# Fitting a minibinder to a DUF5085 protein

The starting design, a 70-residue minibinder, lies against a DUF5085 family protein from Lacticaseibacillus. Its first helix crosses a largely hydrophobic surface, its fourth helix rests on a target helix, and a loop and the second helix add contacts at the edge. Every structure and outcome here is a prediction, with no binding measurements behind it.

Target sequence: MIPIGKEQALHYRNVVSRYYQSDLAGLVDCFNEAMATVSAKYTPAGGFFYAIISDIRKTDHMLAQVFIPIVEDAAPDLPEEYRFQSYFQMLDLIAARALGKTKADFQAPLGALINYCADESLTPVTPPFFRTVVLDGKPYTDIYFGVVPDGYGKDMMVPLHSTDE

Starting binder, the initial lead: DDDDFEYVLMAFILFYYLMRYGPKEPPSDETIEFIAEISGMTPEEIKEKYEKGEFTKKQIYKIMRKFVEQ

Predicted starting complex, target first:
Amino acid sequence: MIPIGKEQALHYRNVVSRYYQSDLAGLVDCFNEAMATVSAKYTPAGGFFYAIISDIRKTDHMLAQVFIPIVEDAAPDLPEEYRFQSYFQMLDLIAARALGKTKADFQAPLGALINYCADESLTPVTPPFFRTVVLDGKPYTDIYFGVVPDGYGKDMMVPLHSTDE
Amino acid sequence: DDDDFEYVLMAFILFYYLMRYGPKEPPSDETIEFIAEISGMTPEEIKEKYEKGEFTKKQIYKIMRKFVEQ
């Protein structure tokens, strides 16, 4: 069983981000473009992550947001599509790790997250966030959802500052 | 494999969307075909459930667990 990280956070300083509209097949090229653009002028600090924000009713044009933490305290020399935040924080996340890049490697953490939500009576309230991790040359993916208890605050949702803006 | 990447992303997005909102409007035909593939339901059965508002959390868990068991 894939262990569930409870009370996890995405917590970074000096984050550059931008939106992309692409079909799913084009997203990797978008990620590579963003990294190339940012690394030409600034120093990536590690912790690249992204969110898929799309409504499933609009499958032709998926909306993604990519996030690249940098070492520098400002990023004035980036194209207008890019946004700089001195601080990015999402708290109270659940997370699970994919141990490889195959379909089966992602099915395991998805199953763990589904079962945890079912067992704990939780509802995801953020889109999925994906963080790339390379340890000893081996790639891993951490997948995050923000969650609330079932039925909690349906009329009293608190906006997240990073992806819902 | 690029097909696997897209398939996986759709599954995570589908889980979030169904749990968070339950569909408020009919999904695209592509999304209906994806749900049919993972659930074992026909596209017609899925359209009927959307029209009747019959997607419950139990149904969502059942659909998503079938994906995980493939």
């Amino acid at each position: 069983m894939i262990p569930i990280g409870k009370e996890q956070a995405l917590h970074y300083r000096n984050v550059v981000s931008r939106y992309y509209q692409s079909d799913l097949a084009g997203l990797v090229d978008c990620f590579n473009e963003a990294m190339a653009t940012v690394s030409a002028k600034y120093t990536p600090a590690g912790g690249f992550f992204y969110a898929i924000i799309s409504d499933i009713r609009k499958t032709d044009h998926m909306l993604a947001q990519v996030f690249i933490p940098i070492v520098e305290d400002a990023a004035p020399d980036l194209p207008e599509e890019y946004r700089f935040q001195s601080y990015f924080q999402m708290l109270d996340l659940i997370a699970a790790r994919a141990l490889g890049k195959t379909k089966a490697d992602f099915q395991a953490p998805l199953g763990a997250l589904i079962n945890y939500c079912a067992d704990e009576s939780l509802t995801p309230v953020t889109p999925p966030f994906f963080r790339t991790v390379v340890l000893d040359g081996k790639p891993y993916t951490d997948i995050y959802f923000g969650v609330v208890p079932d039925g909690y605050g349906k009329d009293m949702m608190v906006p997240l500052h990073s992806t819902d803006e | 494999d690029d097909d696997d990447f897209e398939y996986v992303l759709m599954a995570f997005i589908l889980f979030y969307y169904l749990m968070r909102y339950g569909p408020k409007e009919p999904p695209s035909d592509e999304t209906i075909e994806f749900i049919a593939e993972i659930s074992g339901m026909t596209p017609e059965e899925i359209k009927e459930k959307y029209e009747k508002g019959e997607f419950t959390k139990k149904q969502i868990y059942k659909i998503m667990r079938k994906f995980v068991e493939q």

## Helix 1 and the following loop

What does p.Glu6Phe/p.Leu9Phe/p.Met10Glu/p.Ser28Asp do, replacing three binder residues around target Leu24 and a serine near target Arg57? The mutant scores below the start. Phe9 reaches target Tyr50, and Asp28 takes over Glu25's salt bridge to target Arg57. Larger rings may fit this patch poorly, though no replacement is tested alone.

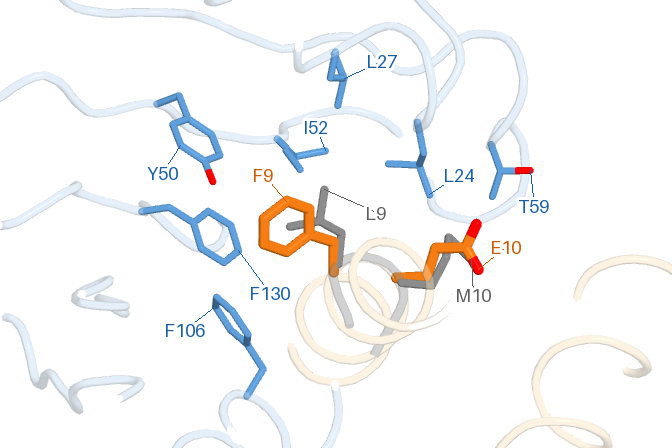
Replacements p.Leu9Phe/p.Met10Glu near target Leu24, Tyr50 and Phe130, with old side chains gray, new ones orange and target residues blue. The close-ups each come from a single predicted structure, whose polar contacts are dashed; the text goes by what most predictions agree on, which may be fewer bonds.

Binder Tyr16 lies along target Pro124 to Pro127, Arg20 meets target Val125, and Pro27 grazes target Arg57. How does p.Tyr16Arg/p.Arg20Lys/p.Pro27Leu fare? It is predicted to be severely damaging. No reliable pose emerges, so the loss of ring packing against proline is only a plausible cause.

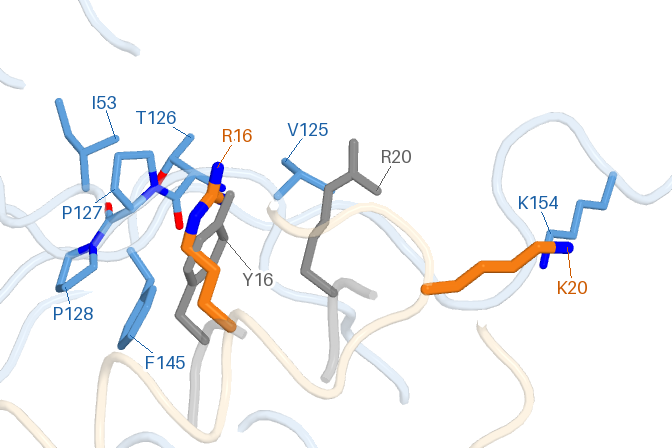
Replacements p.Tyr16Arg/p.Arg20Lys with target Val125, Thr126 and Pro127.

What about p.Ala11Val/p.Ser28Asn, where the old residues only brush target Leu110 and the target's Arg57 loop, respectively? Predicted affinity increases, and this mutant becomes the current lead. Asn28 now rests against target Arg57 while Val11 still makes little contact, so the longer loop side chain may contribute.

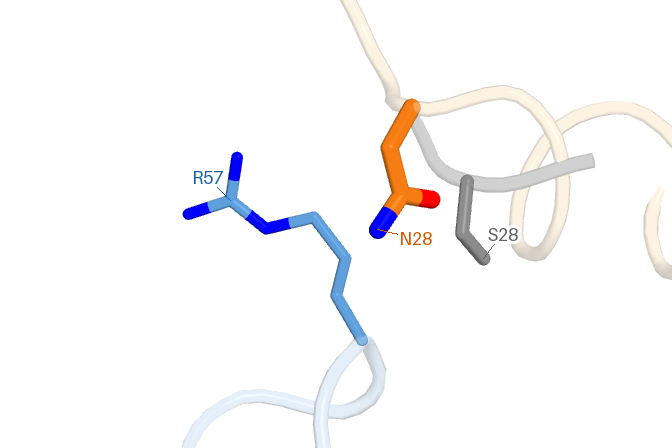
Replacement p.Ser28Asn beside target Arg57, with the old binder laid onto the new pose.

## The hydrophobic faces of helices 1 and 4

Binder Phe67 and Val68 both touch target Leu110. What follows from p.Phe67Tyr/p.Val68Ile? The result is a predicted loss. Tyr67 keeps its packing but loses its backbone hydrogen bond to target Gln107, and Ile68 shifts toward target Ile114. The added bulk may displace the helix end.

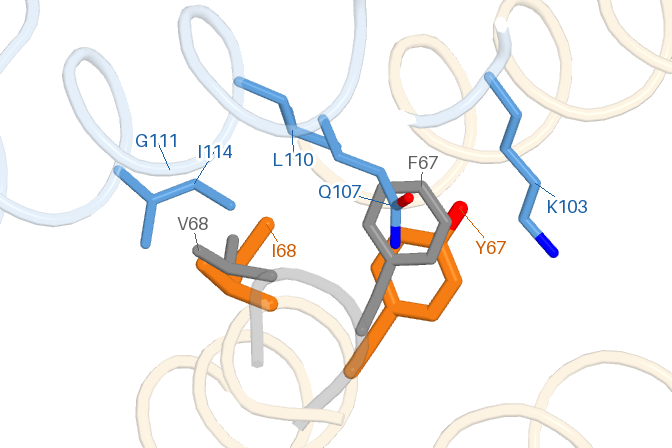
Replacements p.Phe67Tyr/p.Val68Ile near target Gln107, Leu110 and Ile114.

How does p.Glu6Leu/p.Tyr7Phe/p.Met64Leu compare, given that Glu6 touches target Leu24 and Ala25, Tyr7 target Lys103, and Met64 target Ile114? It scores below the current lead. Leu64 keeps its partner, but the contacts from positions 6 and 7 to target Ala25 and Lys103 fade, perhaps loosening this end of helix 1.

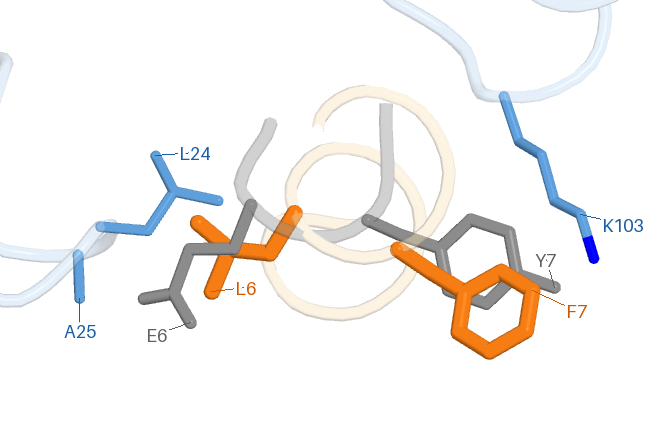
Replacements p.Glu6Leu/p.Tyr7Phe near target Leu24, Ala25 and Lys103.

Binder Phe12 occupies a pocket of target Phe106, Leu110, Pro128, Phe130, Ile143 and Phe145, while Met19 meets target Pro124. What does p.Phe12Tyr/p.Met19Ser change? It is predicted to weaken binding. Tyr12 hydrogen-bonds to the target backbone but leaves target Phe130. Burying a hydroxyl may cost more than those bonds repay, and serine offers less packing surface.

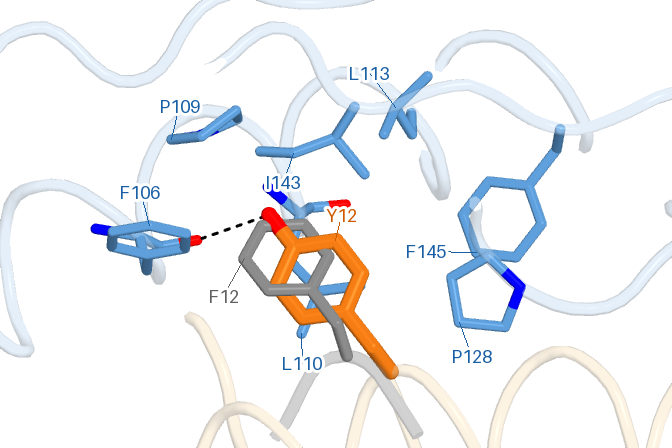
Replacement p.Phe12Tyr among target Phe106, Leu110 and Phe145.

Binder Ile13 contacts target Ile52 and Ile56, Tyr16 follows the target's proline-rich stretch, and Phe34 skims target Ile56. Where does p.Ile13Lys/p.Tyr16Leu/p.Phe34Trp land? It scores far below the current lead and cannot be placed reliably. A charge among isoleucines and a missing aromatic ring are both suspects.

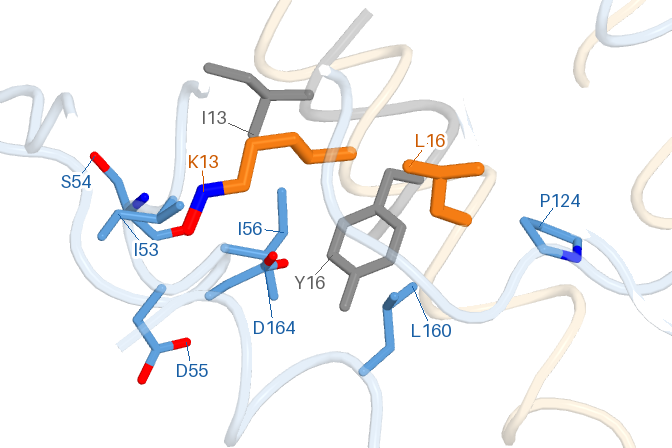
Replacements p.Ile13Lys/p.Tyr16Leu with target Ile53, Ile56 and Pro124.

What happens with p.Phe12Leu/p.Ile13Gln/p.Tyr61Lys/p.Phe67Arg, which alters the pocket residue, its neighbor on target Ile52, and rings on target Ala118 and Gln107? Predicted affinity decreases sharply. Gln13 and Lys61 gain hydrogen bonds, but Leu12 misses target Phe106 and Arg67 finds no lasting partner. The polar contacts apparently cannot offset the lost hydrophobic packing.

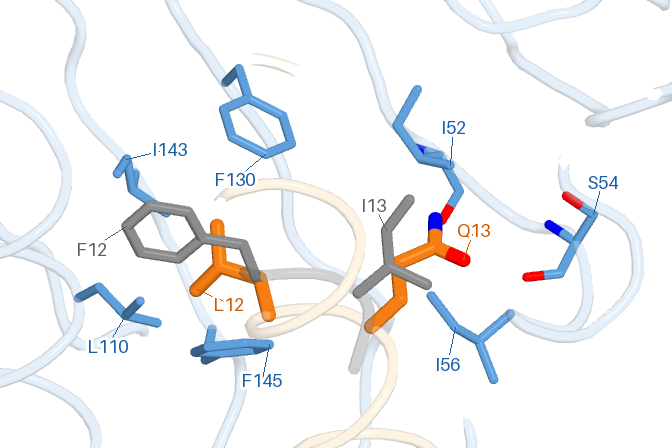
Replacements p.Phe12Leu/p.Ile13Gln near target Ile52, Ile56 and Phe130.

## The polar rim

Binder Lys57 bonds to target Thr123 and Asp150, Arg65 bonds to target Asn115, and Val68 touches target Gly111. How does p.Lys57Pro/p.Arg65Lys/p.Val68Leu turn out? It brings a large predicted loss. Leu68 still packs, but Pro57 disengages and Lys65 hardly reaches the target, suggesting that the polar links matter.

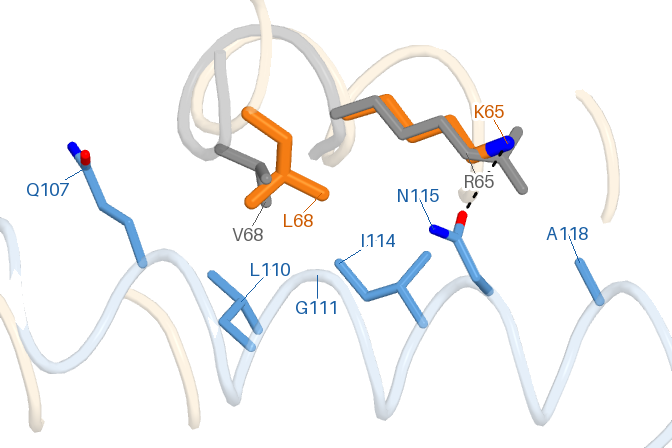
Replacements p.Arg65Lys/p.Val68Leu near target Gly111, Ile114 and Asn115.

And p.Asn28Ile/p.Glu30Arg/p.Lys57Glu/p.Arg65Lys, which changes the same two basic residues, the asparagine on target Arg57 and an unengaged glutamate? This mutant is predicted to be highly damaging, and its pose is uncertain. Glu57 might repel target Asp150, which lysine attracted.

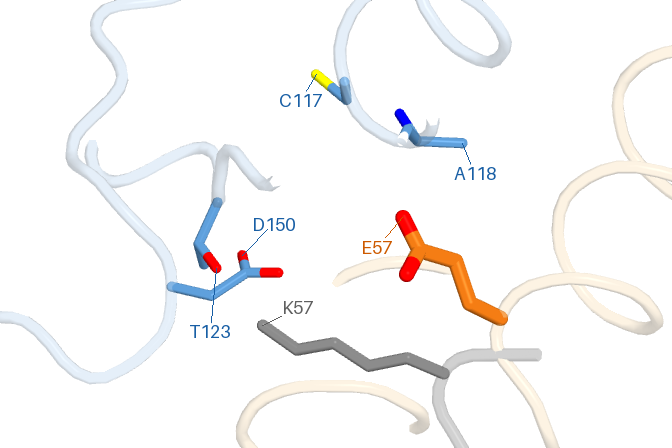
Replacement p.Lys57Glu near target Thr123 and Asp150, with the mutant laid onto the earlier design's pose.

What does p.Glu25Gln/p.Lys57His do to Glu25's faint contact with target Arg57 and Lys57's salt bridge to target Asp150? Overall, predicted affinity decreases. Gln25 hydrogen-bonds to target Arg57, but His57 merely leans on target Thr123. Shorter and mostly neutral, histidine is probably a poor substitute for lysine here.

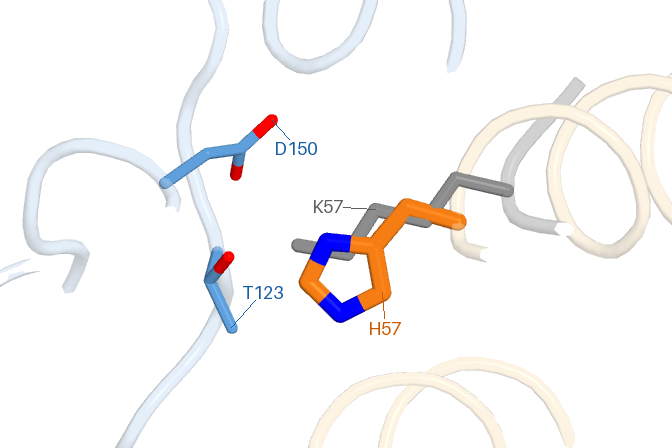
Replacement p.Lys57His beside target Thr123 and Asp150.

## The pocket and the helix ends

Binder Asp4 bonds to the backbone of target Lys103, Met10 touches target Leu24, Ile56 and Thr59, and Phe12 fills the pocket. What comes of p.Asp4Glu/p.Met10Arg/p.Phe12Ile? It is predicted to strengthen binding and becomes the current lead. Glu4 adds target Thr102, Arg10 retains target Leu24 and Ile56, and Ile12 keeps all the pocket contacts. A compact, branched side chain may seat the helix better, though the credit cannot be divided.

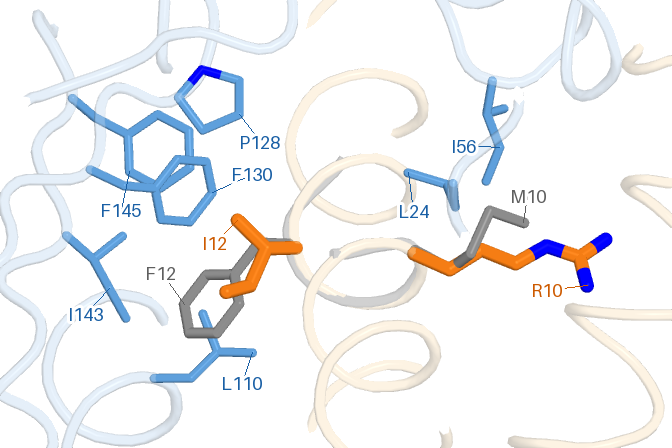
Replacements p.Met10Arg/p.Phe12Ile near target Leu24, Leu110 and Phe130.

Binder Glu6 meets target Leu24 and Ala25, Gln59 has no steady partner, Tyr61 meets target Ile114 and Ala118, and Val68 meets target Gly111. How does p.Glu6Val/p.Gln59Thr/p.Tyr61Ile/p.Val68Ala perform? It is predicted to be advantageous, and all four replacements carry forward. Val6 and Ile61 keep their predecessors' partners, Ala68 makes little contact, and Lys57 trades target Thr123 for the backbone of target Cys117 and Leu122. Smaller side chains may let helix 4 settle.

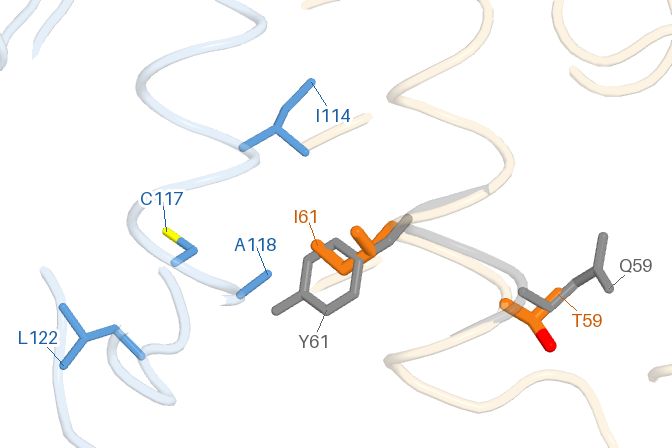
Replacements p.Gln59Thr/p.Tyr61Ile with target Ile114, Cys117 and Ala118.

What of p.Asp1Ser/p.Met41Lys/p.Lys66Ser, where only Asp1 even grazes the target, at Lys101? The mutant is predicted to be tolerated, scoring about level with the current lead, which stays. The new residues are equally detached, which probably explains the result.

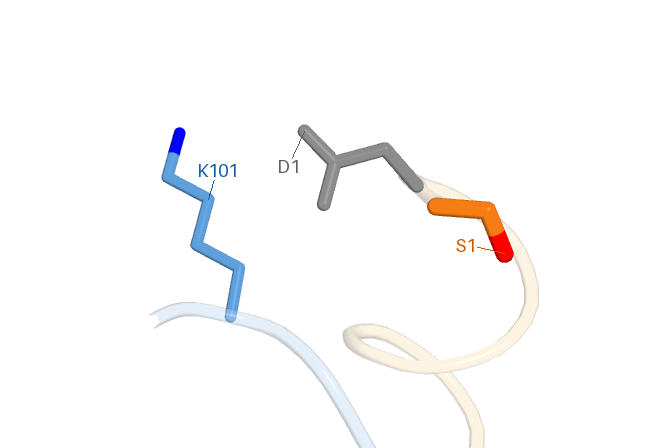
Replacement p.Asp1Ser near target Lys101.

## The middle of helix 1

Binder Val6 and Ile13 share target Leu24, and Tyr16 spans target Pro124 to Pro128. What is the effect of p.Val6Met/p.Ile13Phe/p.Tyr16Arg? Predicted affinity decreases greatly. Met6 and Phe13 find some new partners, while Arg16 holds only target Pro127 and the Thr126 backbone. Arginine seems unable to replace the ring's broad contact.

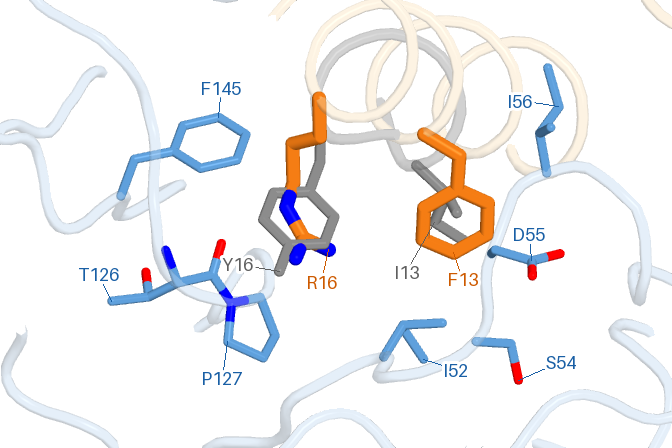
Replacements p.Ile13Phe/p.Tyr16Arg near target Ile52, Thr126 and Pro127.

With Ile13 among target Leu24, Ile52, Ile56 and Met62, and Phe15 against target Ile114, Pro124 and Phe145, how does p.Ile13Glu/p.Phe15Met fare? It scores far below the current lead. Glu13 keeps only the isoleucines, and Met15 swaps target Pro124 for Leu110. Removing water from a carboxylate in this oily patch is probably costly.

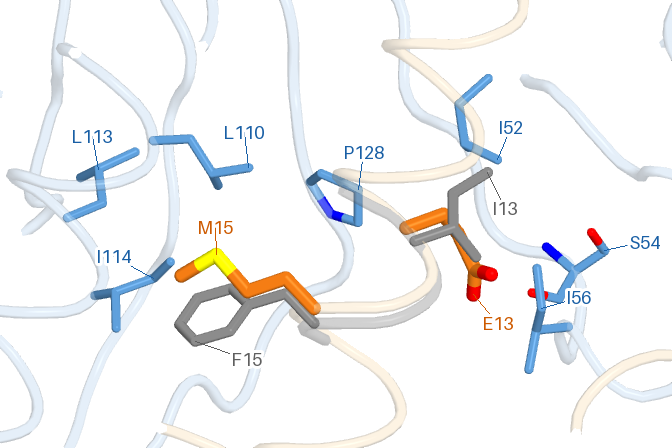
Replacements p.Ile13Glu/p.Phe15Met near target Ile52, Ile56 and Ile114.

Binder Asp1 is nearly free, Leu14 touches target Ile56, and Phe15 and Met64 share target Ile114. What does p.Asp1Glu/p.Leu14Tyr/p.Phe15Ala/p.Met64Val bring? The predicted loss is large. Tyr14 and Val64 add contacts, but Ala15 scarcely reaches the target, and Ile12 loses target Pro128 and Phe145. Removing the ring may leave a gap beside the pocket.

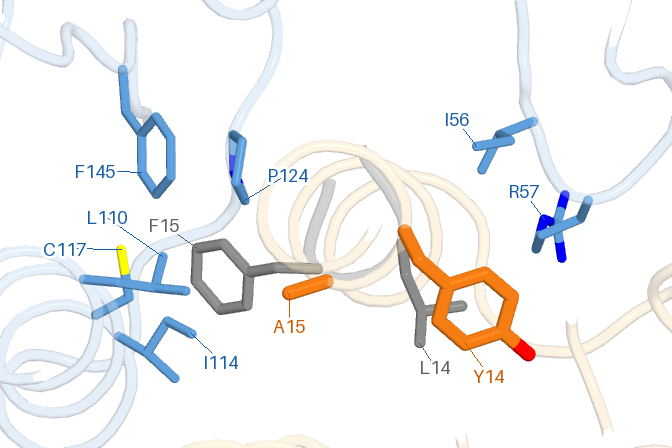
Replacements p.Leu14Tyr/p.Phe15Ala near target Ile56, Ile114 and Phe145.

## The whole interface

The best design carries p.Asp4Glu/p.Glu6Val/p.Met10Arg/p.Ala11Val/p.Phe12Ile/p.Ser28Asn/p.Gln59Thr/p.Tyr61Ile/p.Val68Ala. It scores far above the start, with a confidently predicted interface.

Its sequence: DDDEFVYVLRVIILFYYLMRYGPKEPPNDETIEFIAEISGMTPEEIKEKYEKGEFTKKTIIKIMRKFAEQ

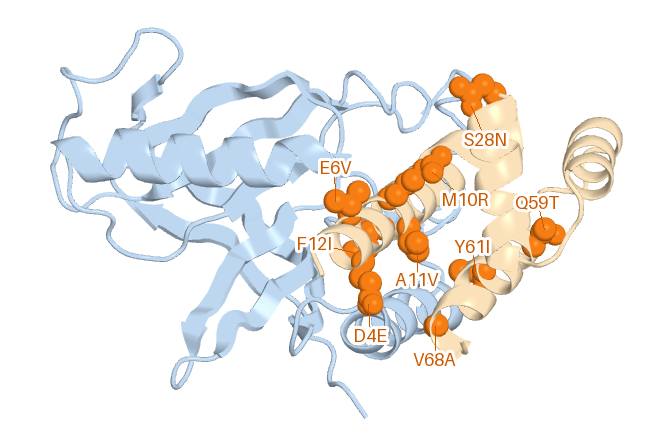
The final complex, with the target pale blue, the binder pale orange and side chains that differ from the start as orange spheres.

Because replacements always come in groups, preferences at single positions are inferences. The predictions favor a hydrophobic center on binder helix 1: Ile12 in the pocket, Ile13 against target Ile52 and Ile56, and the rings of Phe15 and Tyr16 around target Pro124. They also favor compact side chains at binder positions 6, 61 and 68, with Phe67 retained. At the rim, they favor Lys57 paired with target Asp150, Arg65 reaching target Asn115, and Asn28 beside target Arg57.

The predictions argue against polar or bulky residues at binder position 13, tyrosine at 12, removing the rings at 15 and 16, and losing the positive charge at 57. On this target, new hydrogen bonds appear to be poor compensation for lost hydrophobic fit.